# Mutating a minibinder against ApaG

The target is protein ApaG from Photobacterium profundum.

Target sequence: MSANSPPTIKCNVVTHYIEEQSEPNNQRYVFSYTITIRNLGKGSAKLLSRYWLITDANGKRLVIEGEGVVGEQPEIKMNEEYTYTSGTIIETPLGVMQGHYVMGTEDGETFKAEVSPFRLAIPNILH

Starting minibinder, 63 residues: VKRIKFGELMDALVALVVAEGHVGRALKEAEADPDASQEEIDDLRERYDALSRLVAEARRRLA

Predicted complex (target, then binder):
């Protein structure tokens, strides 16, 4: 079996600040993020694990990694997409989140699908 | 184990983070208090560590 190029994965992210669960006076800022993962490659890609680096405005860093997302390891076929919503808590009104998914190909190989840095920010923080 | 919705898991994570914060502040106060017993400090540290492990697990399940 000849080696194949890894599939192309594109991620789109939308975030929301969850005011009703946040408490700024105690440095608690709750965010959700909804990620759409689209497979632009030529074969199926199975989401095996994720890695997140979250950096707040004080430079505090948190690394989260684990199998799947939201309890699933979705298989994303060519030209299909998978959307899920999750969330996190940071101690400042602004932070940055970035990381990758480890994807598995039909041949049993793996590759990283990078997620470009995206902001976690309360409304109107930087106009 | 029953499937947990995003909202319920987020609520649990928030509650755990709040509890971790309360115990962490109590631990810092006890560590700075020359009159606090070592037994009290050790108990608070054990509780803090247990909460931190639960927070980390909830973050992994959520993320």
């Amino acid at each position: 079996m000849s080696a194949n190029s890894p599939p192309t994965i594109k991620c789109n992210v939308v975030t929301h600040y969850i005011e009703e669960q946040s408490e700024p006076n105690n440095q608690r800022y709750v965010f959700s993020y909804t990620i759409t993962i689209r497979n632009l490659g030529k074969g199926s890609a199975k989401l095996l694990s994720r890695y997140w680096l979250i950096t707040d405005a004080n430079g505090k860093r948190l690394v989260i990694e684990g199998e799947g997302v939201v309890g699933e390891q979705p298989e994303i076929k060519m030209n299909e997409e998978y959307t899920y919503t999750s969330g996190t808590i940071i101690e400042t009104p602004l932070g940055v989140m970035q990381g990758h998914y480890v994807m598995g190909t039909e041949d049993g190989e793996t590759f990283k699908a990078e997620v470009s840095p995206f902001r976690l920010a309360i409304p109107n923080i930087l106009h | 184990v029953k499937r947990i919705k995003f909202g319920e898991l987020m609520d649990a994570l928030v509650a755990l983070v709040v509890a971790e914060g309360h115990v962490g502040r109590a631990l810092k106060e006890a560590e700075a208090d020359p009159d606090a017993s070592q037994e009290e400090i050790d108990d608070l540290r054990e509780r803090y560590d247990a909460l931190s492990r639960l927070v980390a697990e909830a973050r992994r399940r959520l993320a």

All structures and binding outcomes here are predictions drawn from a modelled interface, not measurements.

## Mutant 1: Arg60 to Val

Changing Arg60 to Val in the binder's second helix gives a slightly better predicted binder. Valine keeps the backbone hydrogen bond to target Arg50 and the packing against target Ile64, so the contacts show no clear cause. Removing a positive charge near that target arginine may help. Val60 is carried forward.

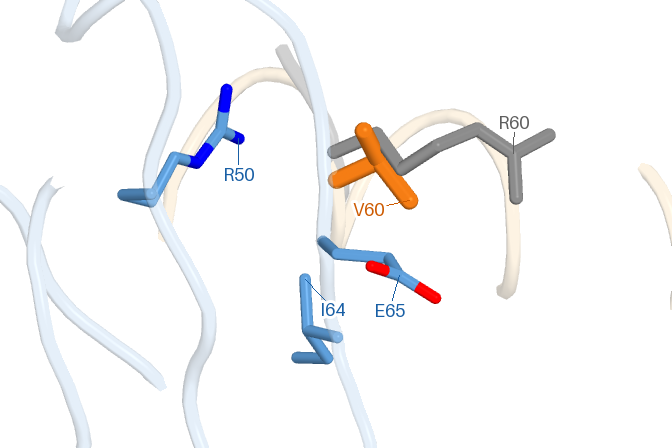
Arg60 to Val beside target Arg50, Ile64 and Glu65, with the old side chain gray, the new one orange and target residues blue. Dashes in these pictures mark polar contacts in a single prediction; a bond that most other predictions lack is treated as absent in the text.

## Mutant 2: Gly7 to Ala, Tyr48 to Phe, Ala63 to Gln

With Gly7 to Ala, Tyr48 to Phe and Ala63 to Gln, the binder comes out behind the best design so far in the prediction. Positions 7 and 48 have no lasting target contact before or after. The C-terminal glutamine keeps alanine's contacts, adds packing against target Gly87 and Thr88, and hydrogen bonds to the latter. Elsewhere the packing shifts, with binder Phe6 leaving target Ser32 and binder Met10 leaving target Val30. No single mutation can be blamed, and the set is dropped.

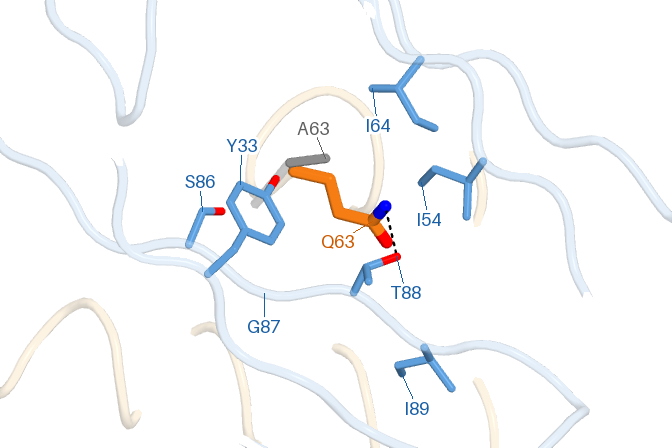
Ala63 to Gln among target residues including Tyr33, Ile64, Gly87 and Thr88.

## Mutant 3: Arg25 to Tyr

Arg25 to Tyr, in the first helix, is predicted to destabilize the complex. Arginine grazes target Asn26, whereas tyrosine finds no regular partner. Contacts appear near the binder's N-terminus, but binder Arg59 loses its packing against target Leu62. A flexible polar side chain may suit this target loop better than a ring. Arg25 stays.

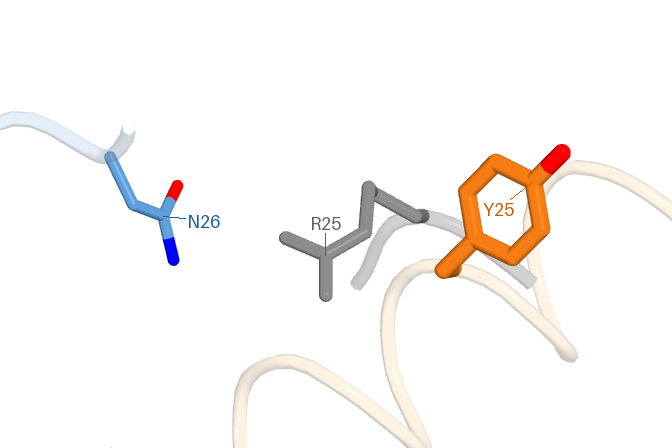
Arg25 to Tyr near target Asn26.

## Mutant 4: Val14 to Ser

Val14 to Ser, also in the first helix, makes a poorer predicted binder. Valine rests against target Gln21, while the serine mutant cannot be placed reliably on the target. A smaller, polar side chain plausibly gives up useful nonpolar packing. Val14 is retained.

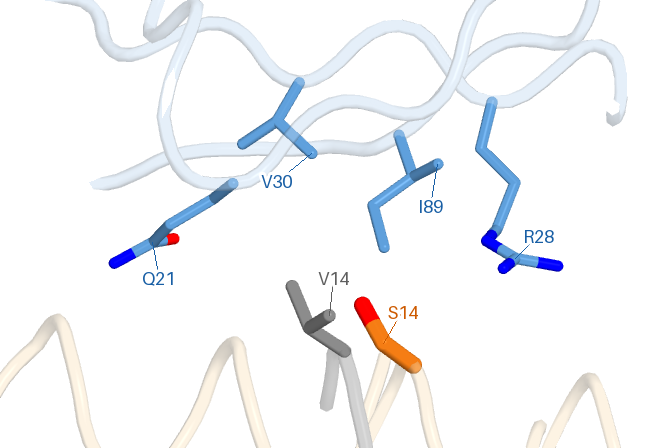
Val14 to Ser with target Gln21, Arg28, Val30 and Ile89.

## Mutant 5: Met10 to Phe

The Met10 to Phe mutant comes out far behind in the prediction. Methionine reaches from the first helix to target Val30 and Gly87, both in strands. With phenylalanine, the modelled arrangement is too uncertain to assign contacts. Both residues are hydrophobic, so shape is the likely problem: a rigid ring may not fit where methionine can bend. Met10 stays.

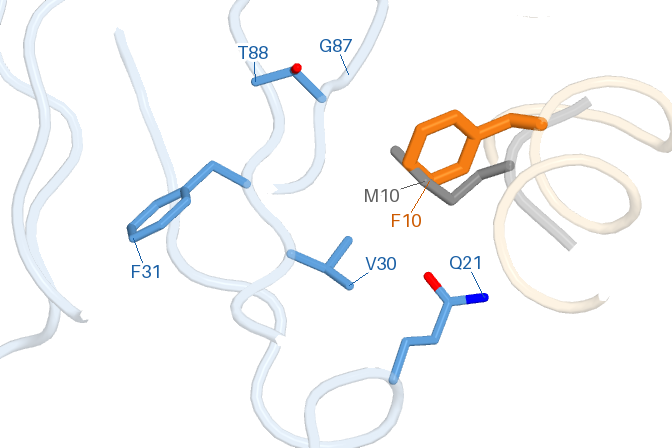
Met10 to Phe with target Gln21, Val30, Phe31, Gly87 and Thr88.

## Mutant 6: Ala12 to Arg, Arg61 to Lys, Ala63 to Gln

Together, Ala12 to Arg, Arg61 to Lys and Ala63 to Gln yield a far better predicted binder. Position 12 stays free of the target, and position 61 still only brushes target Arg50. Gln63 preserves the backbone hydrogen bonds to target Tyr33 and Trp52 and the packing against target Ile64, while its longer amide side chain lies against target Thr88 and hydrogen bonds to it. Binder Arg59 also gains a hydrogen bond to that threonine, and binder Val14 reaches target Ile89.

Glutamine offers the most visible explanation, but it is not tested alone and also appears in the unsuccessful mutant 2, so the credit belongs to the combination. All three mutations are carried forward.

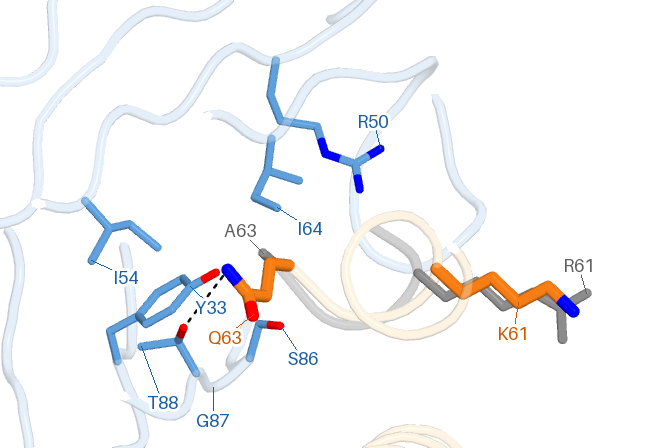
Ala63 to Gln and Arg61 to Lys with target residues including Tyr33, Arg50, Ile64 and Thr88.

## Mutant 7: Arg3 to Lys, Lys5 to Leu, Ser37 to Thr

Arg3 to Lys, Lys5 to Leu and Ser37 to Thr leave predicted binding about the same. Loop positions 3 and 37 engage the target in neither version. Leucine, unlike the lysine it replaces, settles against target Val70, but this added hydrophobic contact brings no evident net benefit. The mutations are not kept.

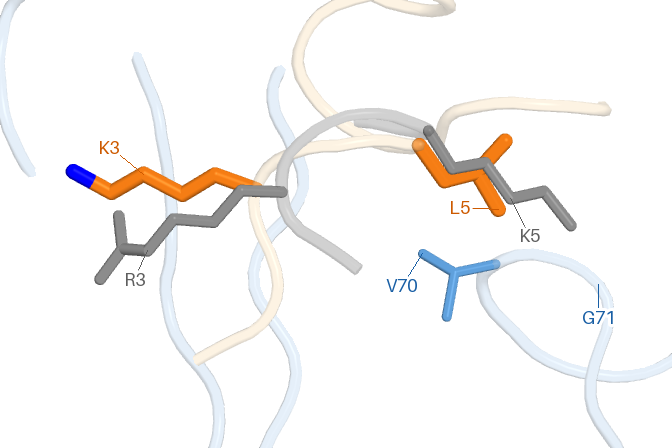
Lys5 to Leu and Arg3 to Lys near target Val70 and Gly71.

## Mutant 8: Val18 to Ala, Glu20 to Arg, Asp35 to Ala

The combination of Val18 to Ala, Glu20 to Arg and Asp35 to Ala is predicted to stabilize the complex. In the first helix, Val18 lies against target Arg28, which alanine only skims. Binder Val17 now meets that arginine, Val14 gains target Val30, and Arg25 hydrogen bonds to target Asn26. Positions 20 and 35 remain without target partners.

The smaller residue may let the helix settle more closely, or the loss of negative charge may help; this mutant cannot separate the two. It becomes the best design so far.

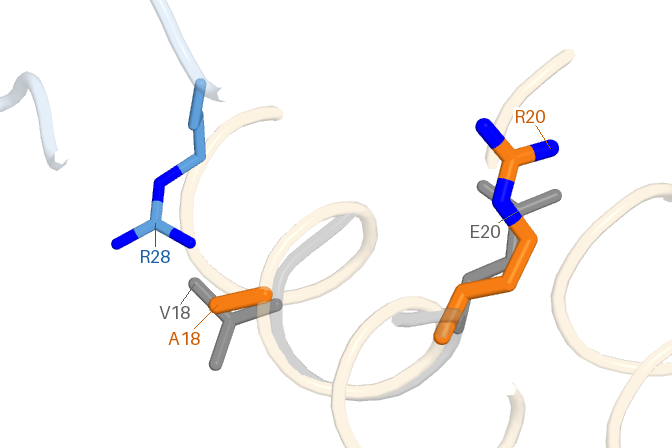
Val18 to Ala and Glu20 to Arg with target Arg28.

## Mutant 9: Val60 to Arg, Lys61 to Arg, Gln63 to Ala

Val60 to Arg, Lys61 to Arg and Gln63 to Ala restore the starting C-terminus and are predicted to destabilize the complex greatly. The backbone hydrogen bonds survive, as does the light contact of position 61 with target Arg50. Alanine, however, can neither pack against target Thr88 nor hydrogen bond to it. That loss probably contributes, though the arginines may share the cost. The reversions are discarded.

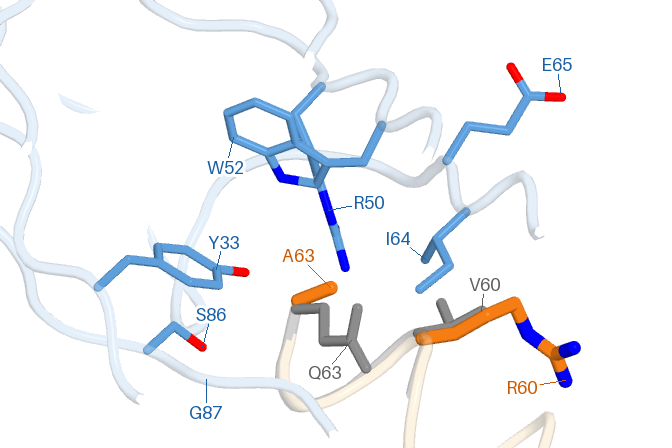
Gln63 to Ala and Val60 to Arg with target residues including Tyr33, Arg50, Trp52 and Ile64.

## Mutant 10: Glu29 to Arg

Glu29 to Arg comes out about level with the best design so far in the prediction. Neither side chain at this first-helix position holds a target contact, which probably explains why a charge reversal is tolerated. Glu29 stays.

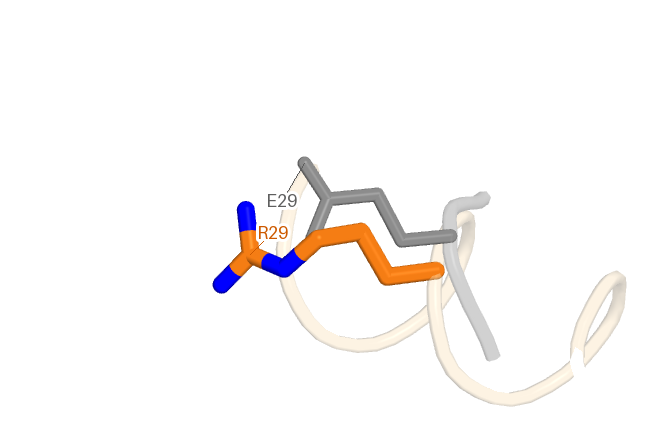
Glu29 to Arg, with no target residue close enough to draw.

## Mutant 11: Val1 to Arg, Asp33 to Glu, Leu54 to Lys

Predicted binding is essentially unchanged by Val1 to Arg, Asp33 to Glu and Leu54 to Lys. The N-terminal arginine loses valine's contact with target Gly71, but binder Lys5 takes it up, perhaps compensating. Positions 33 and 54 lie outside the interface in both designs. None of the mutations is adopted.

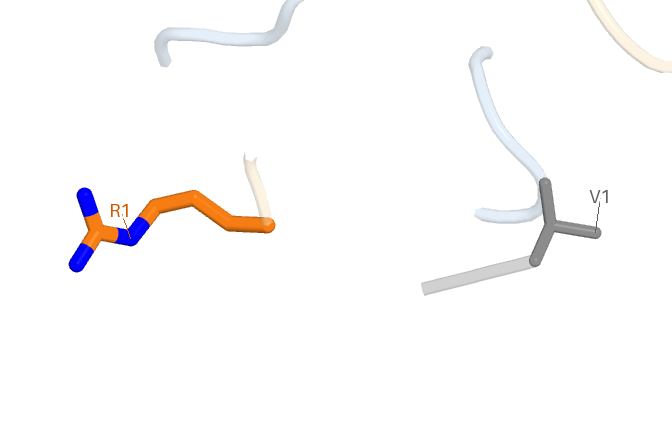
Val1 to Arg, with the old binder laid onto the new pose and no target residue near enough to draw.

## Mutant 12: Phe6 to Ile, Arg59 to Tyr, Gln63 to Glu

Phe6 to Ile, Arg59 to Tyr and Gln63 to Glu produce a far poorer predicted binder. Beforehand, Phe6 covers target Thr85 and Ser86, Arg59 lies along target Leu62 and hydrogen bonds to target Thr88 and the Ile89 backbone, and Gln63 also bonds to target Thr88. The mutant has no trustworthy placement to compare.

Isoleucine lacks the flat aromatic face, tyrosine lacks arginine's array of hydrogen bond donors, and glutamate replaces a neutral amide with a negative charge. Any of these could matter, and all are rejected.

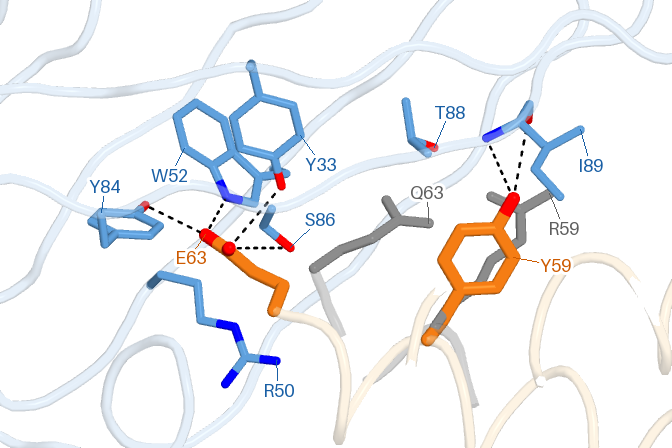
Gln63 to Glu and Arg59 to Tyr with target residues including Tyr33, Trp52, Thr88 and Ile89.

## Mutant 13: Leu13 to Ser, Arg59 to Trp, Gln63 to Glu

Carrying Leu13 to Ser, Arg59 to Trp and Gln63 to Glu, this mutant falls far behind in the prediction. Its position on the target is again uncertain. Serine removes the hydrophobic side chain that met target Ile89, and the other mutations replace residues that hydrogen bond to target Thr88. The overlap with mutant 12 points toward binder positions 59 and 63 without isolating either. Nothing is carried forward.

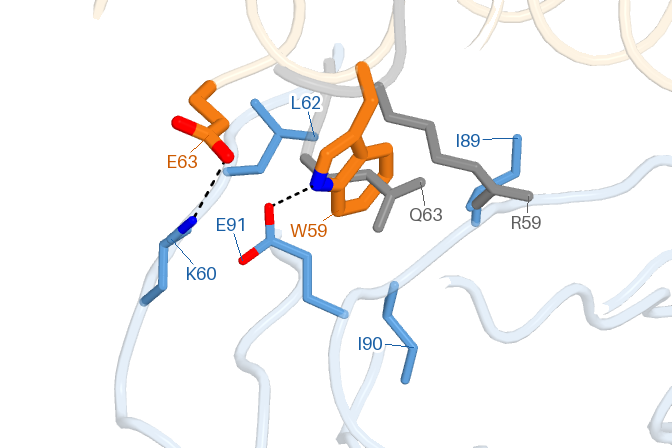
Gln63 to Glu and Arg59 to Trp, with the old binder laid onto the new pose, near target Lys60, Leu62, Ile89, Ile90 and Glu91.

## Mutant 14: Glu46 to Arg

Glu46 to Arg, in the second helix, gives a comparable predicted binder. Neither residue engages the target, and binder Val14 merely trades target Val30 for target Arg28. Charge here seems to matter little, and Glu46 is retained.

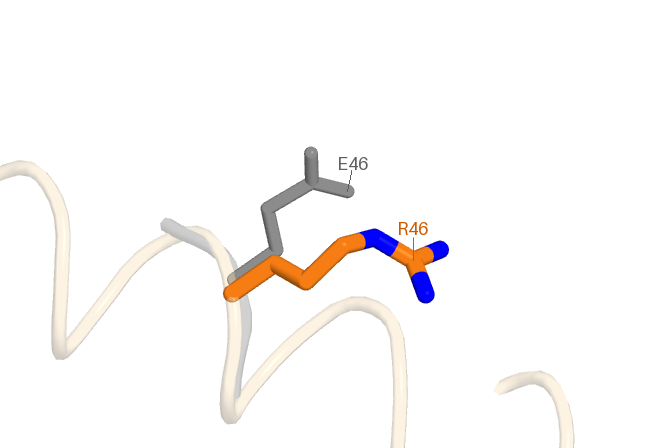
Glu46 to Arg, with no target residue within drawing range.

## Mutant 15: Val1 to Arg, Glu29 to Arg, Lys61 to Asp

Val1 to Arg, Glu29 to Arg and Lys61 to Asp have little effect on the predicted stability of the complex. Position 1 moves from target Gly71 to target Glu72, and position 29 stays out of contact. Aspartate could in principle pair with target Arg50, but it only grazes it, as lysine does. The best design so far is unchanged.

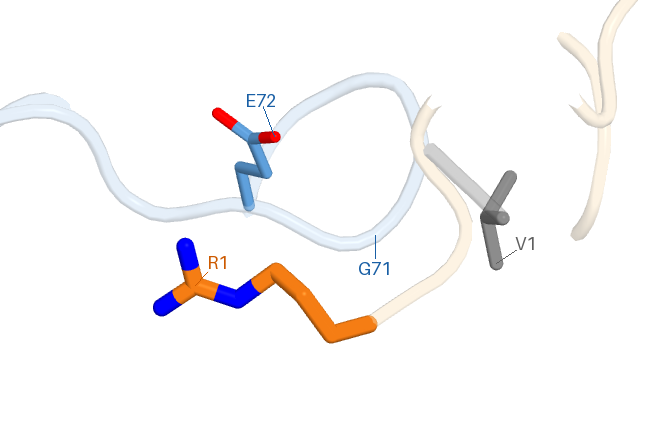
Val1 to Arg near target Gly71 and Glu72, with the old binder laid onto the new pose.

## Mutant 16: Val14 to Ser, His22 to Arg, Val60 to Arg

The prediction puts the mutant with Val14 to Ser, His22 to Arg and Val60 to Arg behind the best design so far. Val14 nestles among target Gln21, Val30 and Ile89, whereas serine keeps only a faint contact with the last. Binder Asp11 also loses its hydrogen bond to target Gln21. Position 22 has no partner either way, and position 60 keeps its backbone bond. Together with mutant 4, this suggests that position 14 needs nonpolar bulk, although Arg60 may add to the loss. The set is dropped.

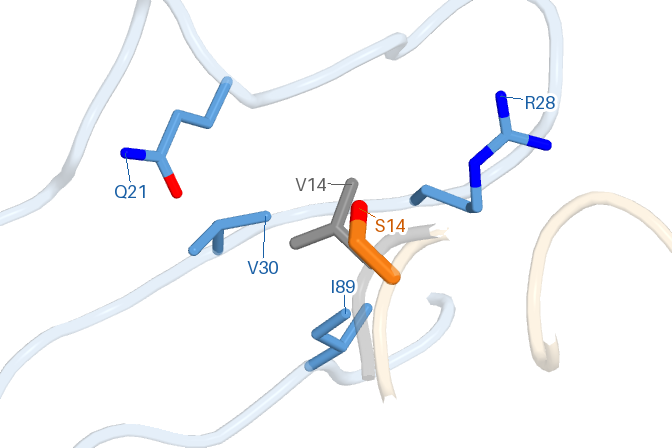
Val14 to Ser among target Gln21, Arg28, Val30 and Ile89.

## Mutant 17: Val1 to Arg, Tyr48 to Phe, Gln63 to Ser

Combining Val1 to Arg, Tyr48 to Phe and Gln63 to Ser makes a poorer predicted binder. Position 1 leaves target Gly71, and position 48 remains off the interface. Serine hydrogen bonds to the backbone of target Gly87 but loses glutamine's contacts with target Thr88, perhaps because it is too short. Phe48 is shared with mutant 2, however, so an indirect cost there is also possible. None is kept.

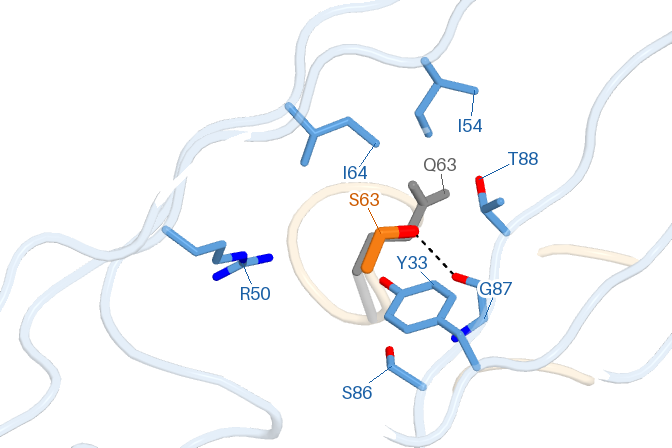
Gln63 to Ser with target residues including Tyr33, Ile64, Gly87 and Thr88.

## Mutant 18: Ala15 to Ser, Val60 to Arg, Gln63 to Ala

Ala15 to Ser, Val60 to Arg and Gln63 to Ala are predicted to destabilize the complex severely. Position 15 has no persistent contact in either form, and the backbone at 60 still bonds to target Arg50. Ala63 keeps only target Ile64, losing target Thr88 and the backbone bonds to target Tyr33 and Trp52. Packing along the first helix also shifts. As in mutant 9, restoring Arg60 and Ala63 together accompanies a large loss, and the mutant is discarded.

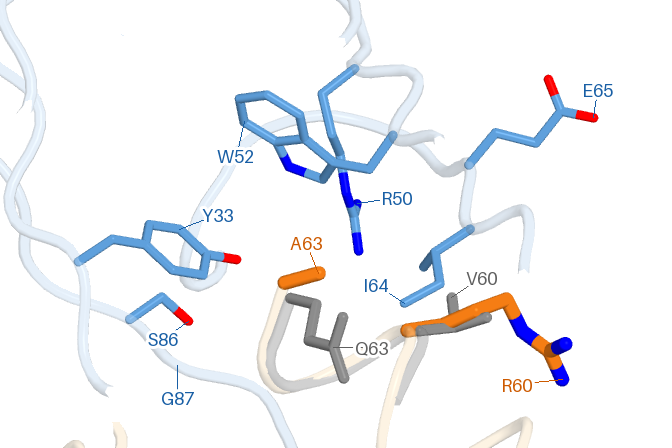
Gln63 to Ala and Val60 to Arg beside target residues including Tyr33, Arg50, Trp52 and Ile64.

## Mutant 19: Val1 to Arg, Glu8 to Arg, Leu54 to Lys

With Val1 to Arg, Glu8 to Arg and Leu54 to Lys, the prediction is roughly a tie. Position 1 loses target Gly71, while positions 8 and 54 stay uninvolved. Binder Lys2 gains a salt bridge to target Glu72 and a hydrogen bond to target Tyr82, without a net advantage. The mutations are not adopted.

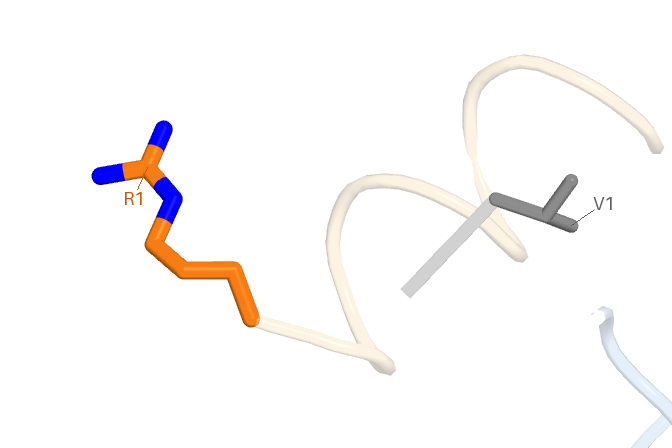
Val1 to Arg, with the old binder overlaid on the new pose and no target residue close enough to show.

## The final design

Mutant 8 is the best design overall, a far better predicted binder than the starting design, with a confidently modelled interface. It carries Ala12 to Arg, Val18 to Ala, Glu20 to Arg, Asp35 to Ala, Arg60 to Val, Arg61 to Lys and Ala63 to Gln.

Final sequence: VKRIKFGELMDRLVALVAARGHVGRALKEAEADPAASQEEIDDLRERYDALSRLVAEARVKLQ

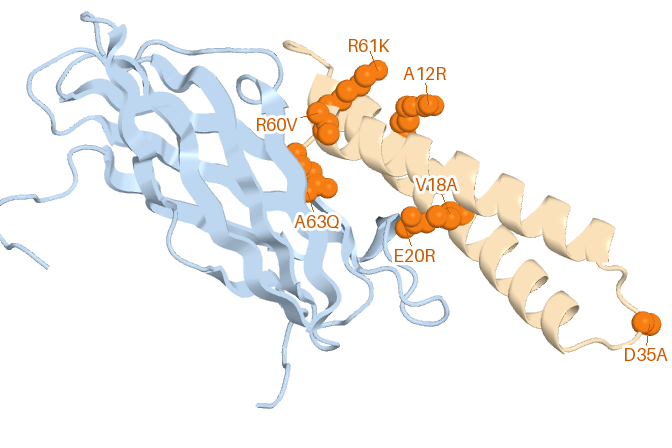
The final complex, with the target pale blue, the binder pale orange and side chains that differ from the start as orange spheres.

## What ApaG wants from a binder

The predictions favor a largely hydrophobic first-helix face laid across target Val30 and the target strand from Thr85 to Ile89. Binder Phe6, Met10, Leu13, Val14 and Val17 supply it. The clearest evidence supports flexible methionine over phenylalanine at 10 and nonpolar valine over serine at 14; Phe6 and Leu13 are changed only in combinations. At the edge, binder Asp11 and Arg25 hydrogen bond to target Gln21 and Asn26, respectively, and a small residue at 18 is part of a favorable set.

At the C-terminus, the predictions favor long side chains able to donate hydrogen bonds, with binder Arg59 and Gln63 both reaching target Thr88, although neither is tested alone. Valine is slightly preferred to arginine at 60. The binder's backbone here bonds to target Tyr33, Arg50, Trp52 and Ser86.

The changes to avoid, by these predictions, are Phe10, Ser14 and Tyr25 in the binder, along with combinations that shorten Gln63 or pair an aromatic residue at 59 with glutamate at 63. Extra contacts near the N-terminus and charge reversals at 29 or 46 are tolerated but bring no predicted gain.